Reading an antibody interface one change at a time: 4-oxalocrotonate tautomerase-like domain-containing protein

The target is the 4-oxalocrotonate tautomerase-like domain-containing protein, of which the sequence shown may be one domain.

Target sequence: MPLMFLHYTEGAFTKSALDSVAQRLMYDSEELEKIPATPFNLSTNWIYTHEYPTSAMYHSGRTGGGRHFITLEINVITGGYSATTKTEFIKRATDAIAEFGKLPEGEPRRVYVVMREVAEANWGFDGKTINLEELRGSTDESIKPL

Starting antibody, VH and VL, each chain numbered sequentially from its first residue: VH: QVQLQESGPGLVKPSETLSLTCTVSGGAVGDVNYLWGWIRQPPGKGLEWIGSIIGTRITFYNPSLKSRVTISVDTSKNQFSLKMNSMTAADTAVYYCARGSALKGDGGGGGPHGGFDYWGQGTLVTVSS VL: QSALTQPPSVSGAPGQRVAISCTGSSANIGDDYYVHWYQQLPRTAPKLLIYGNDERPSGVPDRFSGSQSGTSASLVITGLQPEDEADYFCQSVDKLFLFSVFGTGTKVTVL

This is the structural model for those sequences.
Amino acid sequence: MPLMFLHYTEGAFTKSALDSVAQRLMYDSEELEKIPATPFNLSTNWIYTHEYPTSAMYHSGRTGGGRHFITLEINVITGGYSATTKTEFIKRATDAIAEFGKLPEGEPRRVYVVMREVAEANWGFDGKTINLEELRGSTDESIKPL
Amino acid sequence: QVQLQESGPGLVKPSETLSLTCTVSGGAVGDVNYLWGWIRQPPGKGLEWIGSIIGTRITFYNPSLKSRVTISVDTSKNQFSLKMNSMTAADTAVYYCARGSALKGDGGGGGPHGGFDYWGQGTLVTVSS
Amino acid sequence: QSALTQPPSVSGAPGQRVAISCTGSSANIGDDYYVHWYQQLPRTAPKLLIYGNDERPSGVPDRFSGSQSGTSASLVITGLQPEDEADYFCQSVDKLFLFSVFGTGTKVTVL
Repeated sequence: MPLMFLHYTEGAFTKSALDSVAQRLMYDSEELEKIPATPFNLSTNWIYTHEYPTSAMYHSGRTGGGRHFITLEINVITGGYSATTKTEFIKRATDAIAEFGKLPEGEPRRVYVVMREVAEANWGFDGKTINLEELRGSTDESIKPL
Repeated sequence: QVQLQESGPGLVKPSETLSLTCTVSGGAVGDVNYLWGWIRQPPGKGLEWIGSIIGTRITFYNPSLKSRVTISVDTSKNQFSLKMNSMTAADTAVYYCARGSALKGDGGGGGPHGGFDYWGQGTLVTVSS
Repeated sequence: QSALTQPPSVSGAPGQRVAISCTGSSANIGDDYYVHWYQQLPRTAPKLLIYGNDERPSGVPDRFSGSQSGTSASLVITGLQPEDEADYFCQSVDKLFLFSVFGTGTKVTVL
């Protein structure tokens, strides 16, 4: 169910690398959230990508940081991830971004993973607020994916 | 390099539950980069996909078998298992475990595509009274 | 879920070209699916021969090729050799949810 936004500068990923990173982020986030992996539930995992011109990225107040500055924003349901699960997701997401973005070895990986908890009452889908307990009980695999 | 080995009983009585285990070396079963599957083949007949697992809990099952099948993972032993309830003579088959491969490089998606690139040797399970 | 339809057998002389069809419906093969092919020698496990419709794993000769169009896929063997005598199975896999169905199988006989 997580809702994700991946921000990067032009040249950070090929299309194929983006496809790879998107699939990894989907499977890792769903594995750690522990909602039943029905076709419908998996289809509620969304990632938007946003490519910036290199001149639009500032680092220490200056442009020219290159293509290796990447930020993932992820919204999760409050109570869906524990502190341990968040730590594990941050590690796995950073590893995937570094692998497919071909980030330089031997230096800090320039990746932010920013996780936001969103209360059930603040998260709407199809005009209704979501319910984590209901999602964790949703095992009907016949429900058509989006 | 990756090796898979099925283990379990060769004979099961009608109405009983089949329990098979696949032991994996050369790869991590809980790694979401790979798909771990069970496929069966009745003697002299074709292949039938039973189900697969990604990670430790993302499961996909053949709809015709779903009501009696459970696939699970034990990461500490690097194993995944098949349980199939209510066995009948029609379930007599060679049972294979297999790993699904990801496409390499920039030419495909990053996750498993359901093509099984490594297989166990298979184990015959006979359902007989 | 119905198996994909393959011819029960095809045959050819050494050096010839054979083709194996794999046919289904929009519910189990097409643009939302990958097609894979397997070779199964007698008393052995299947071996992945073609994946992702038309890609060859390392070690598979280039005389094997795959294609997919509409609700049908094809495996072509050129320069047929005696060791190609085997059973061949197609597999269709949903690109997103990885549900899978195998074809009925085709025995290739080398004359």

Every structure and every effect on binding described here is computed; none has been measured.

The first variant carries three changes to the starting antibody, which is the first working design: Ile58→Leu and Gly111→Arg in VH, and Leu98→Tyr in VL. VH Ile58, in CDR-H2, lies against the target's Tyr27, Glu30, Glu31 and Ala37. VH Gly111, in CDR-H3, has no lasting contact with the target, and VL Leu98, in CDR-L3, only grazes Tyr27. Predicted binding is much weaker, and the working design stays as it is. The model cannot place this variant reliably, so its new contacts are unknown. Leucine is as greasy as isoleucine but differently shaped, which may matter in a crowded spot; the blame cannot be divided among the three changes.

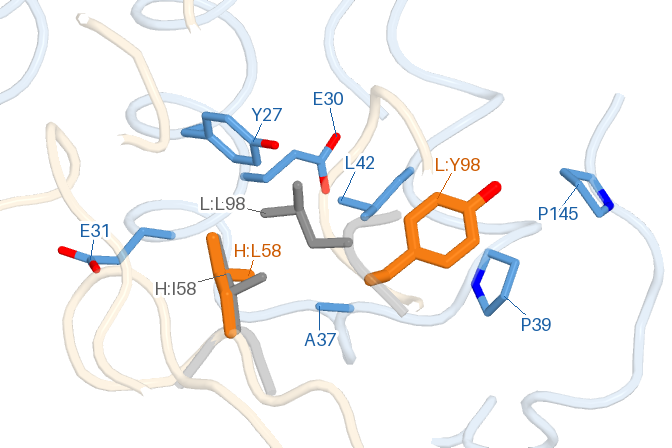
VH Ile58→Leu and VL Leu98→Tyr, with the old side chains in gray, the new ones in orange, and the target's Tyr27, Glu30, Glu31, Ala37, Pro39, Leu42 and Pro145 in blue. The close-ups each come from a single predicted structure, whose polar contacts are dashed; a bond that most other predictions lack is treated as absent in the text.

Next come Pro112→Glu in CDR-H3 of VH and Phe97→His in CDR-L3 of VL. VH Pro112 makes no lasting contact, whereas VL Phe97 sits on a greasy patch formed by the target's Pro39, Leu42 and Pro145. The pair is predicted to impair binding, so neither change is kept. VH Glu112 also stays clear of the target. VL His97 keeps its contacts with Pro39 and Pro145 but loses Leu42. Histidine is smaller and more polar than phenylalanine, so it probably suits this patch less well, though a contribution from Glu112 cannot be excluded.

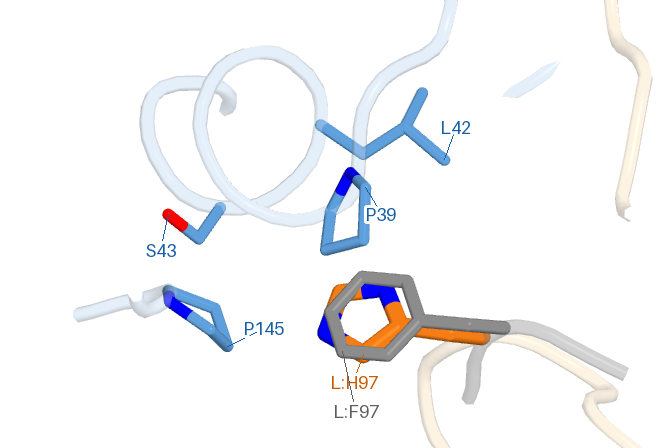
VL Phe97→His beside the target's Pro39, Leu42, Ser43 and Pro145.

Three VH changes make up the following variant: Val32→Ala in CDR-H1, Arg57→Ile in CDR-H2 and Asp106→Tyr in CDR-H3. Val32 packs against the target's Tyr27. Arg57 hydrogen-bonds to Glu31 through its own backbone, reaches the backbone of Lys34 with its side chain, and lies along both residues. Asp106 contacts Ser16 and hydrogen-bonds to it through its backbone. The combination is predicted to destabilize the complex severely, and the working design is unchanged. No trustworthy pose emerges. One likely factor is that isoleucine has neither the positive charge nor the hydrogen-bonding side chain of arginine, in a region rich in glutamates. The other two changes may matter as well.

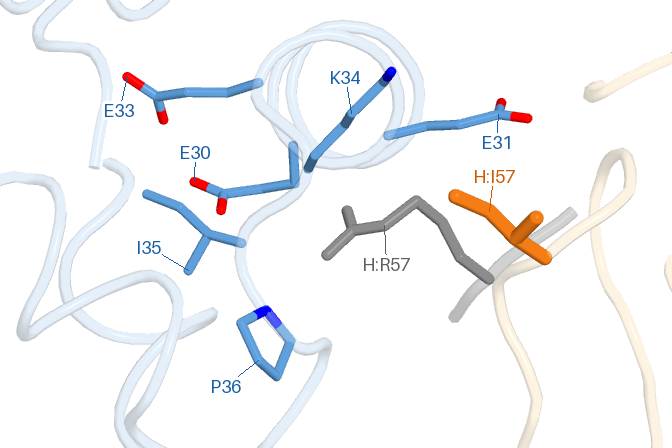
VH Arg57→Ile near the target's Glu30, Glu31, Glu33, Lys34, Ile35 and Pro36.

A single change in CDR-L2 follows: VL Glu55→Lys. It reverses a charge at a position with no lasting contact to the target. Predicted binding is about the same, and the working design keeps its glutamate. Lysine finds no target partner either, which fits the lack of effect.

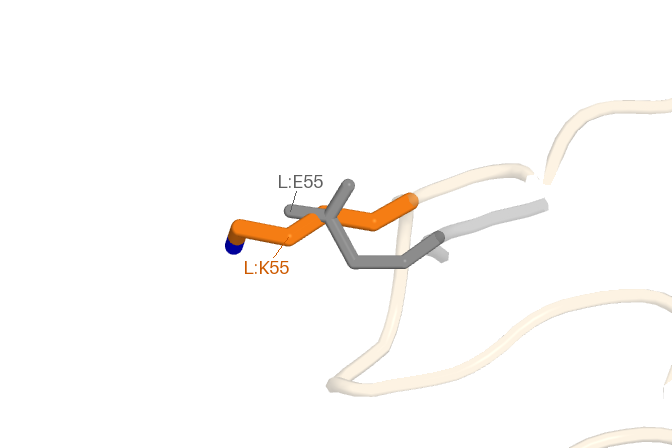
VL Glu55→Lys, with no target residue close enough to be drawn.

The next variant changes VH at three places: Asn33→Asp, Ile58→Gln and Asp106→Gln. Asn33, in CDR-H1, hydrogen-bonds to the target's Arg24 and packs on it. Ile58 covers Tyr27, Glu30, Glu31 and Ala37, and Asp106 holds Ser16 through its backbone. This variant is far less likely to bind, by the model, and the working design stands. Again there is no dependable pose to compare. Glutamine at 58 puts a polar side chain where a greasy one rests against Tyr27 and Ala37, a plausible source of loss. Which change does the most harm remains open.

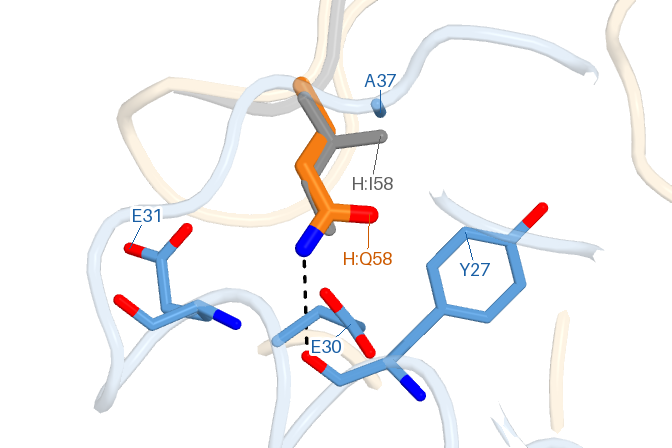
VH Ile58→Gln facing the target's Tyr27, Glu30, Glu31 and Ala37.

VL Leu98→Tyr now appears by itself. In the working design, Leu98 only skims the target's Tyr27. The change is predicted to impair binding, and leucine stays. Oddly, the local contacts grow: Tyr98 packs on Tyr27, and the backbone of VL Leu96 gains a hydrogen bond to that same residue. Elsewhere, however, VH Asn33 loses its hydrogen bond to Arg24. Perhaps the larger side chain gains contact here at the expense of that polar link. The loss is smaller than in the first variant, which suggests that VH Leu58, VH Arg111 or both added to the damage there.

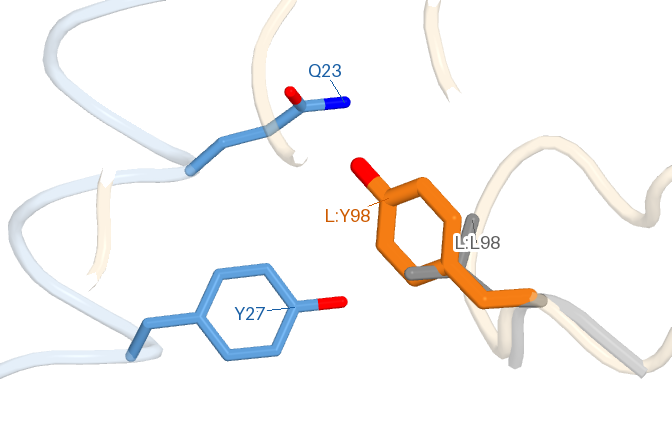
VL Leu98→Tyr with the target's Gln23 and Tyr27.

At the same position, VL Leu98→Met is a gentler exchange, again starting from a leucine that makes only slight contact with Tyr27. The model sees no real difference in binding, and leucine is retained. Methionine touches Tyr27 just as lightly. Both side chains are nonpolar and similar in size, so a neutral result is unsurprising.

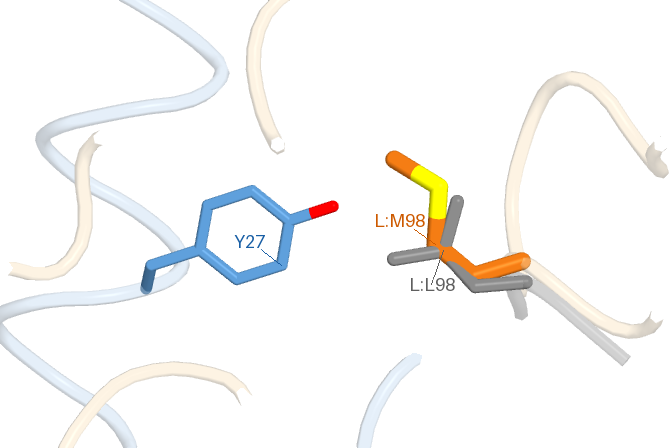
VL Leu98→Met next to the target's Tyr27.

In CDR-H3, the next change is VH Gly107→Ser. Gly107 has no lasting contact with the target, although its neighbor Asp106 meets Ser16. Predicted binding barely moves, and glycine remains in the working design. Ser107 makes no steady contact of its own; a small polar side chain seems to be tolerated here without adding anything.

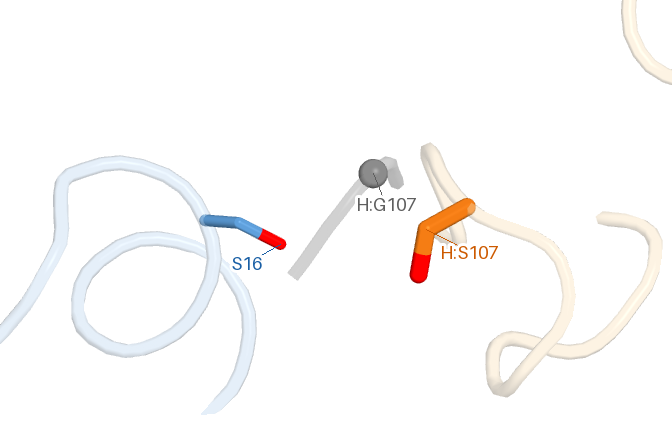
VH Gly107→Ser close to the target's Ser16.

VH Thr56→Asp, in CDR-H2, is also a lone change. Thr56 hydrogen-bonds to the target's Glu31 through its backbone and forms a further hydrogen bond with the same residue. With aspartate, predicted binding is much weaker, so threonine stays. The model offers no reliable pose for the variant. The likely reason is charge: aspartate brings a negative group up to a negative glutamate, where threonine is neutral and can hydrogen-bond.

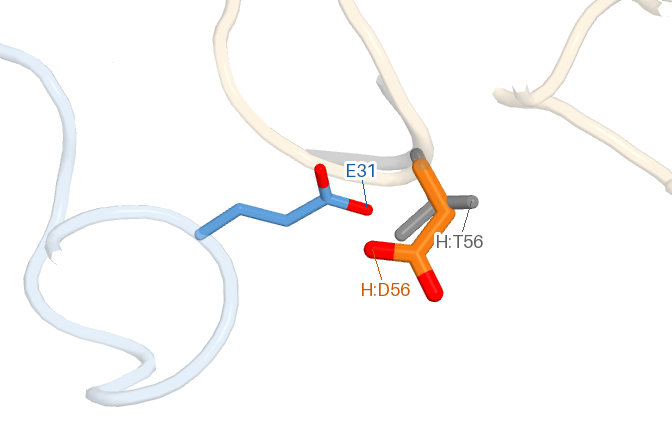
VH Thr56→Asp opposite the target's Glu31.

The following variant joins VH Val32→Tyr with two CDR-L3 changes, VL Phe97→Tyr and VL Leu98→Pro. Val32 packs on the target's Tyr27, Phe97 covers Pro39, Leu42 and Pro145, and Leu98 brushes Tyr27. Together the changes are predicted to destabilize the complex by a wide margin, and none is adopted. With no dependable pose, the cause cannot be traced. Tyrosine is much bulkier than valine and may not fit against Tyr27, but this is only one candidate among three.

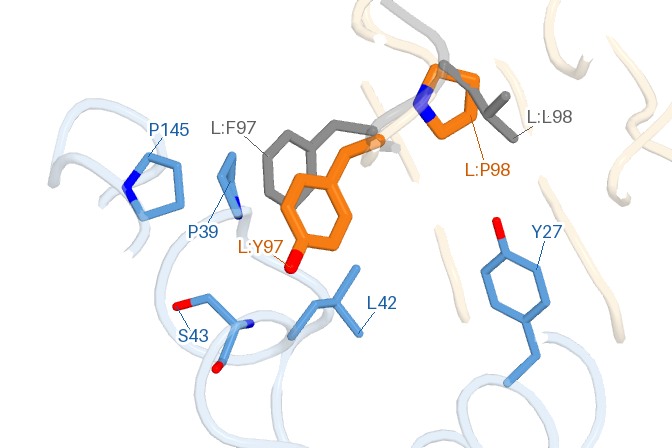
VL Phe97→Tyr and VL Leu98→Pro around the target's Tyr27, Pro39, Leu42, Ser43 and Pro145.

Two CDR-H2 changes come next: VH Gly55→Leu and VH Tyr61→Asp. Gly55 lightly touches the target's Glu31, and Tyr61 lightly touches Glu141. By the model, this variant is far less likely to bind, and the working design is untouched. Its pose is too uncertain to read. Aspartate near Glu141 would set two negative charges close together, which may contribute; the added bulk of Leu55 cannot be ruled out either.

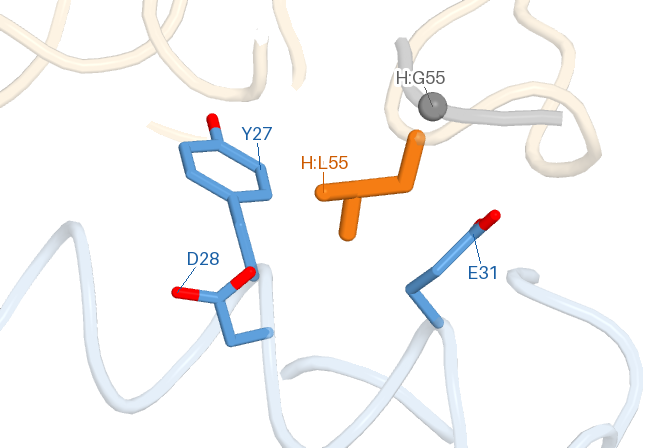
VH Gly55→Leu, with the variant laid onto the earlier design's pose, near the target's Tyr27, Asp28 and Glu31.

The next pair is VH Lys104→Gly in CDR-H3 and VL Phe99→Thr in CDR-L3. Lys104 has no lasting contact, while Phe99 packs on the target's Pro39. The pair is predicted to improve binding, and both changes enter the working design. Gly104 now hydrogen-bonds to the target's Gln23 through its backbone, and neighboring VH Leu103 packs on Phe100. VL Thr99 gives up the contact with Pro39. Losing lysine's long side chain may let the loop's backbone come closer to Gln23, but the two changes were never tested apart, so the gain belongs to the pair.

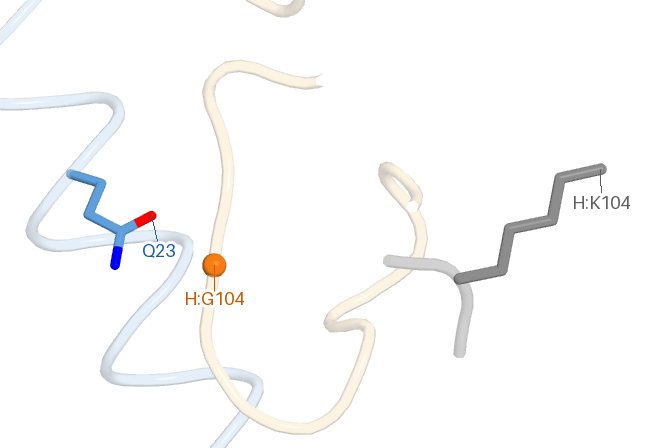
VH Lys104→Gly, with the old binder laid onto the new pose, beside the target's Gln23.

Onto this updated design go three changes: VH Gly30→Arg in CDR-H1, VH His113→Leu in CDR-H3 and, once more, VL Glu55→Lys. Neither Gly30 nor Glu55 has a lasting contact, and His113 slightly touches the target's Gln23. Predicted binding is stronger, and all three are carried forward. Arg30 and Lys55 still meet nothing steadily. Leu113 touches Gln23 and now Tyr27, both lightly, while VH Val32 gains packing on Arg24 and VH Leu103 gains packing on Gln23. A nonpolar leucine may sit more easily beside Tyr27's ring than histidine does. Lys55 was neutral alone in the starting design, but the shares of the three changes here are unresolved.

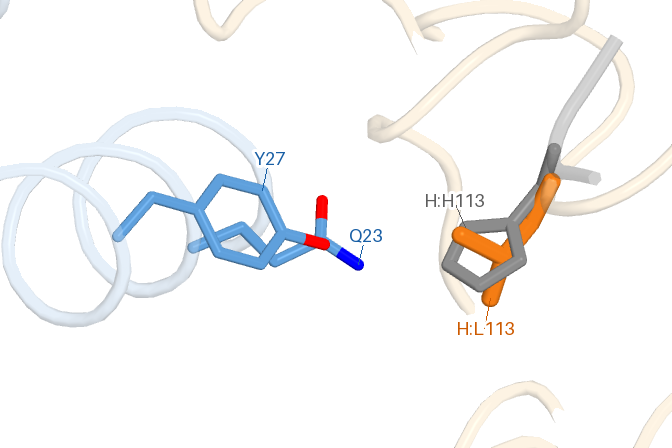
VH His113→Leu with the target's Gln23 and Tyr27.

Finally, VH Arg57→Lys is tried alone. In the current working design, Arg57's side chain hydrogen-bonds to the backbone of the target's Glu30, Lys34 and Ile35, its own backbone hydrogen-bonds to Glu31, and it packs on Lys34. The swap is predicted to stabilize the complex, and lysine is kept. Its side chain hydrogen-bonds to the backbone of Glu30, Glu33 and Ile35, the backbone link to Glu31 persists, and packing shifts to Glu31 and Ala37. VH Ile58 gains contact with Glu31 and loses Ala37. Lysine preserves the positive charge among these glutamates and no longer packs on the target's own positive Lys34, which may help.

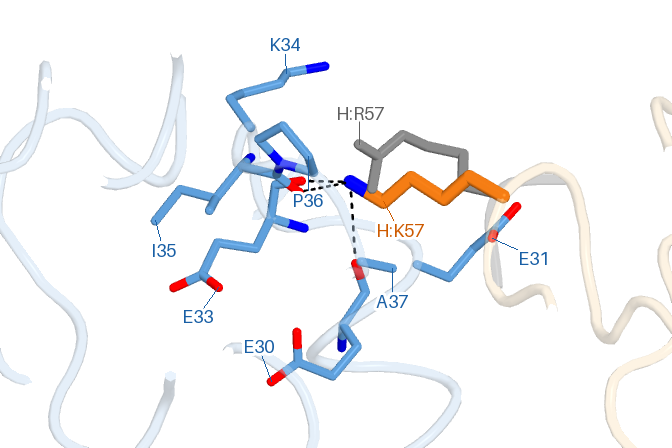
VH Arg57→Lys among the target's Glu30, Glu31, Glu33, Lys34, Ile35, Pro36 and Ala37.

This last variant is the best overall, and its predicted binding is far stronger than that of the starting antibody. It carries Gly30→Arg, Arg57→Lys, Lys104→Gly and His113→Leu in VH, and Glu55→Lys and Phe99→Thr in VL.

Final design, VH and VL: VH: QVQLQESGPGLVKPSETLSLTCTVSGGAVRDVNYLWGWIRQPPGKGLEWIGSIIGTKITFYNPSLKSRVTISVDTSKNQFSLKMNSMTAADTAVYYCARGSALGGDGGGGGPLGGFDYWGQGTLVTVSS VL: QSALTQPPSVSGAPGQRVAISCTGSSANIGDDYYVHWYQQLPRTAPKLLIYGNDKRPSGVPDRFSGSQSGTSASLVITGLQPEDEADYFCQSVDKLFLTSVFGTGTKVTVL

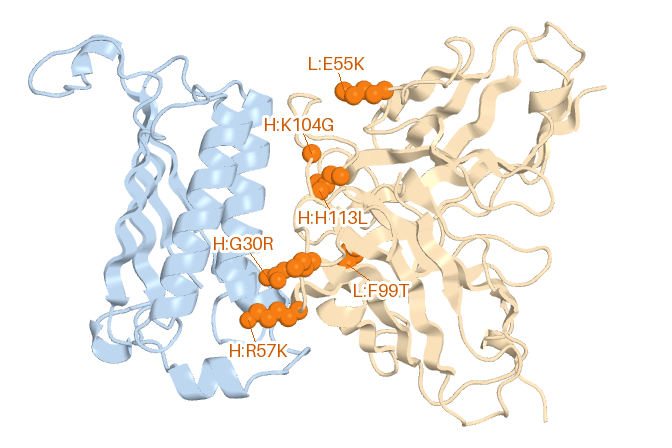
The whole final complex, with the target in pale blue, the binder in pale orange, and the side chains that differ from the start as orange spheres.

What does this target want from a binder? The predictions favor a heavy chain that does most of the work. Around the target's Tyr27 and Leu42, they favor nonpolar side chains: VH Val32, Ile54 and Ile58 meet Tyr27, and Ile58 and Phe60 meet Leu42. Changes at 32 and 58 appear only in variants that fare much worse, always in company, so keeping valine and isoleucine is prudent rather than proven.

Near Glu30, Glu31 and Glu33, the predictions favor a neutral hydrogen-bonding residue at VH 56 and a positive one at 57, with lysine preferred to arginine. Aspartate at 56 is the clearest thing to avoid. VH Asn33 supplies a hydrogen bond to Arg24, and VH Lys66 lies against Glu141, where added negative charge looks risky.

In CDR-H3, the backbones of VH Ala102 and Gly104 hydrogen-bond to Tyr27 and Gln23, while Leu103 packs on Gln23 and Arg24. A small residue at 104 therefore looks favorable, although its benefit was seen only together with VL Thr99.

The light chain contributes less. VL Phe97 still rests on Pro145, and an aromatic, nonpolar side chain seems the safer choice there. At VL 98, leucine or methionine serves equally well, but tyrosine is predicted to cost binding even as it adds contact. More contact at one position is not always a better interface.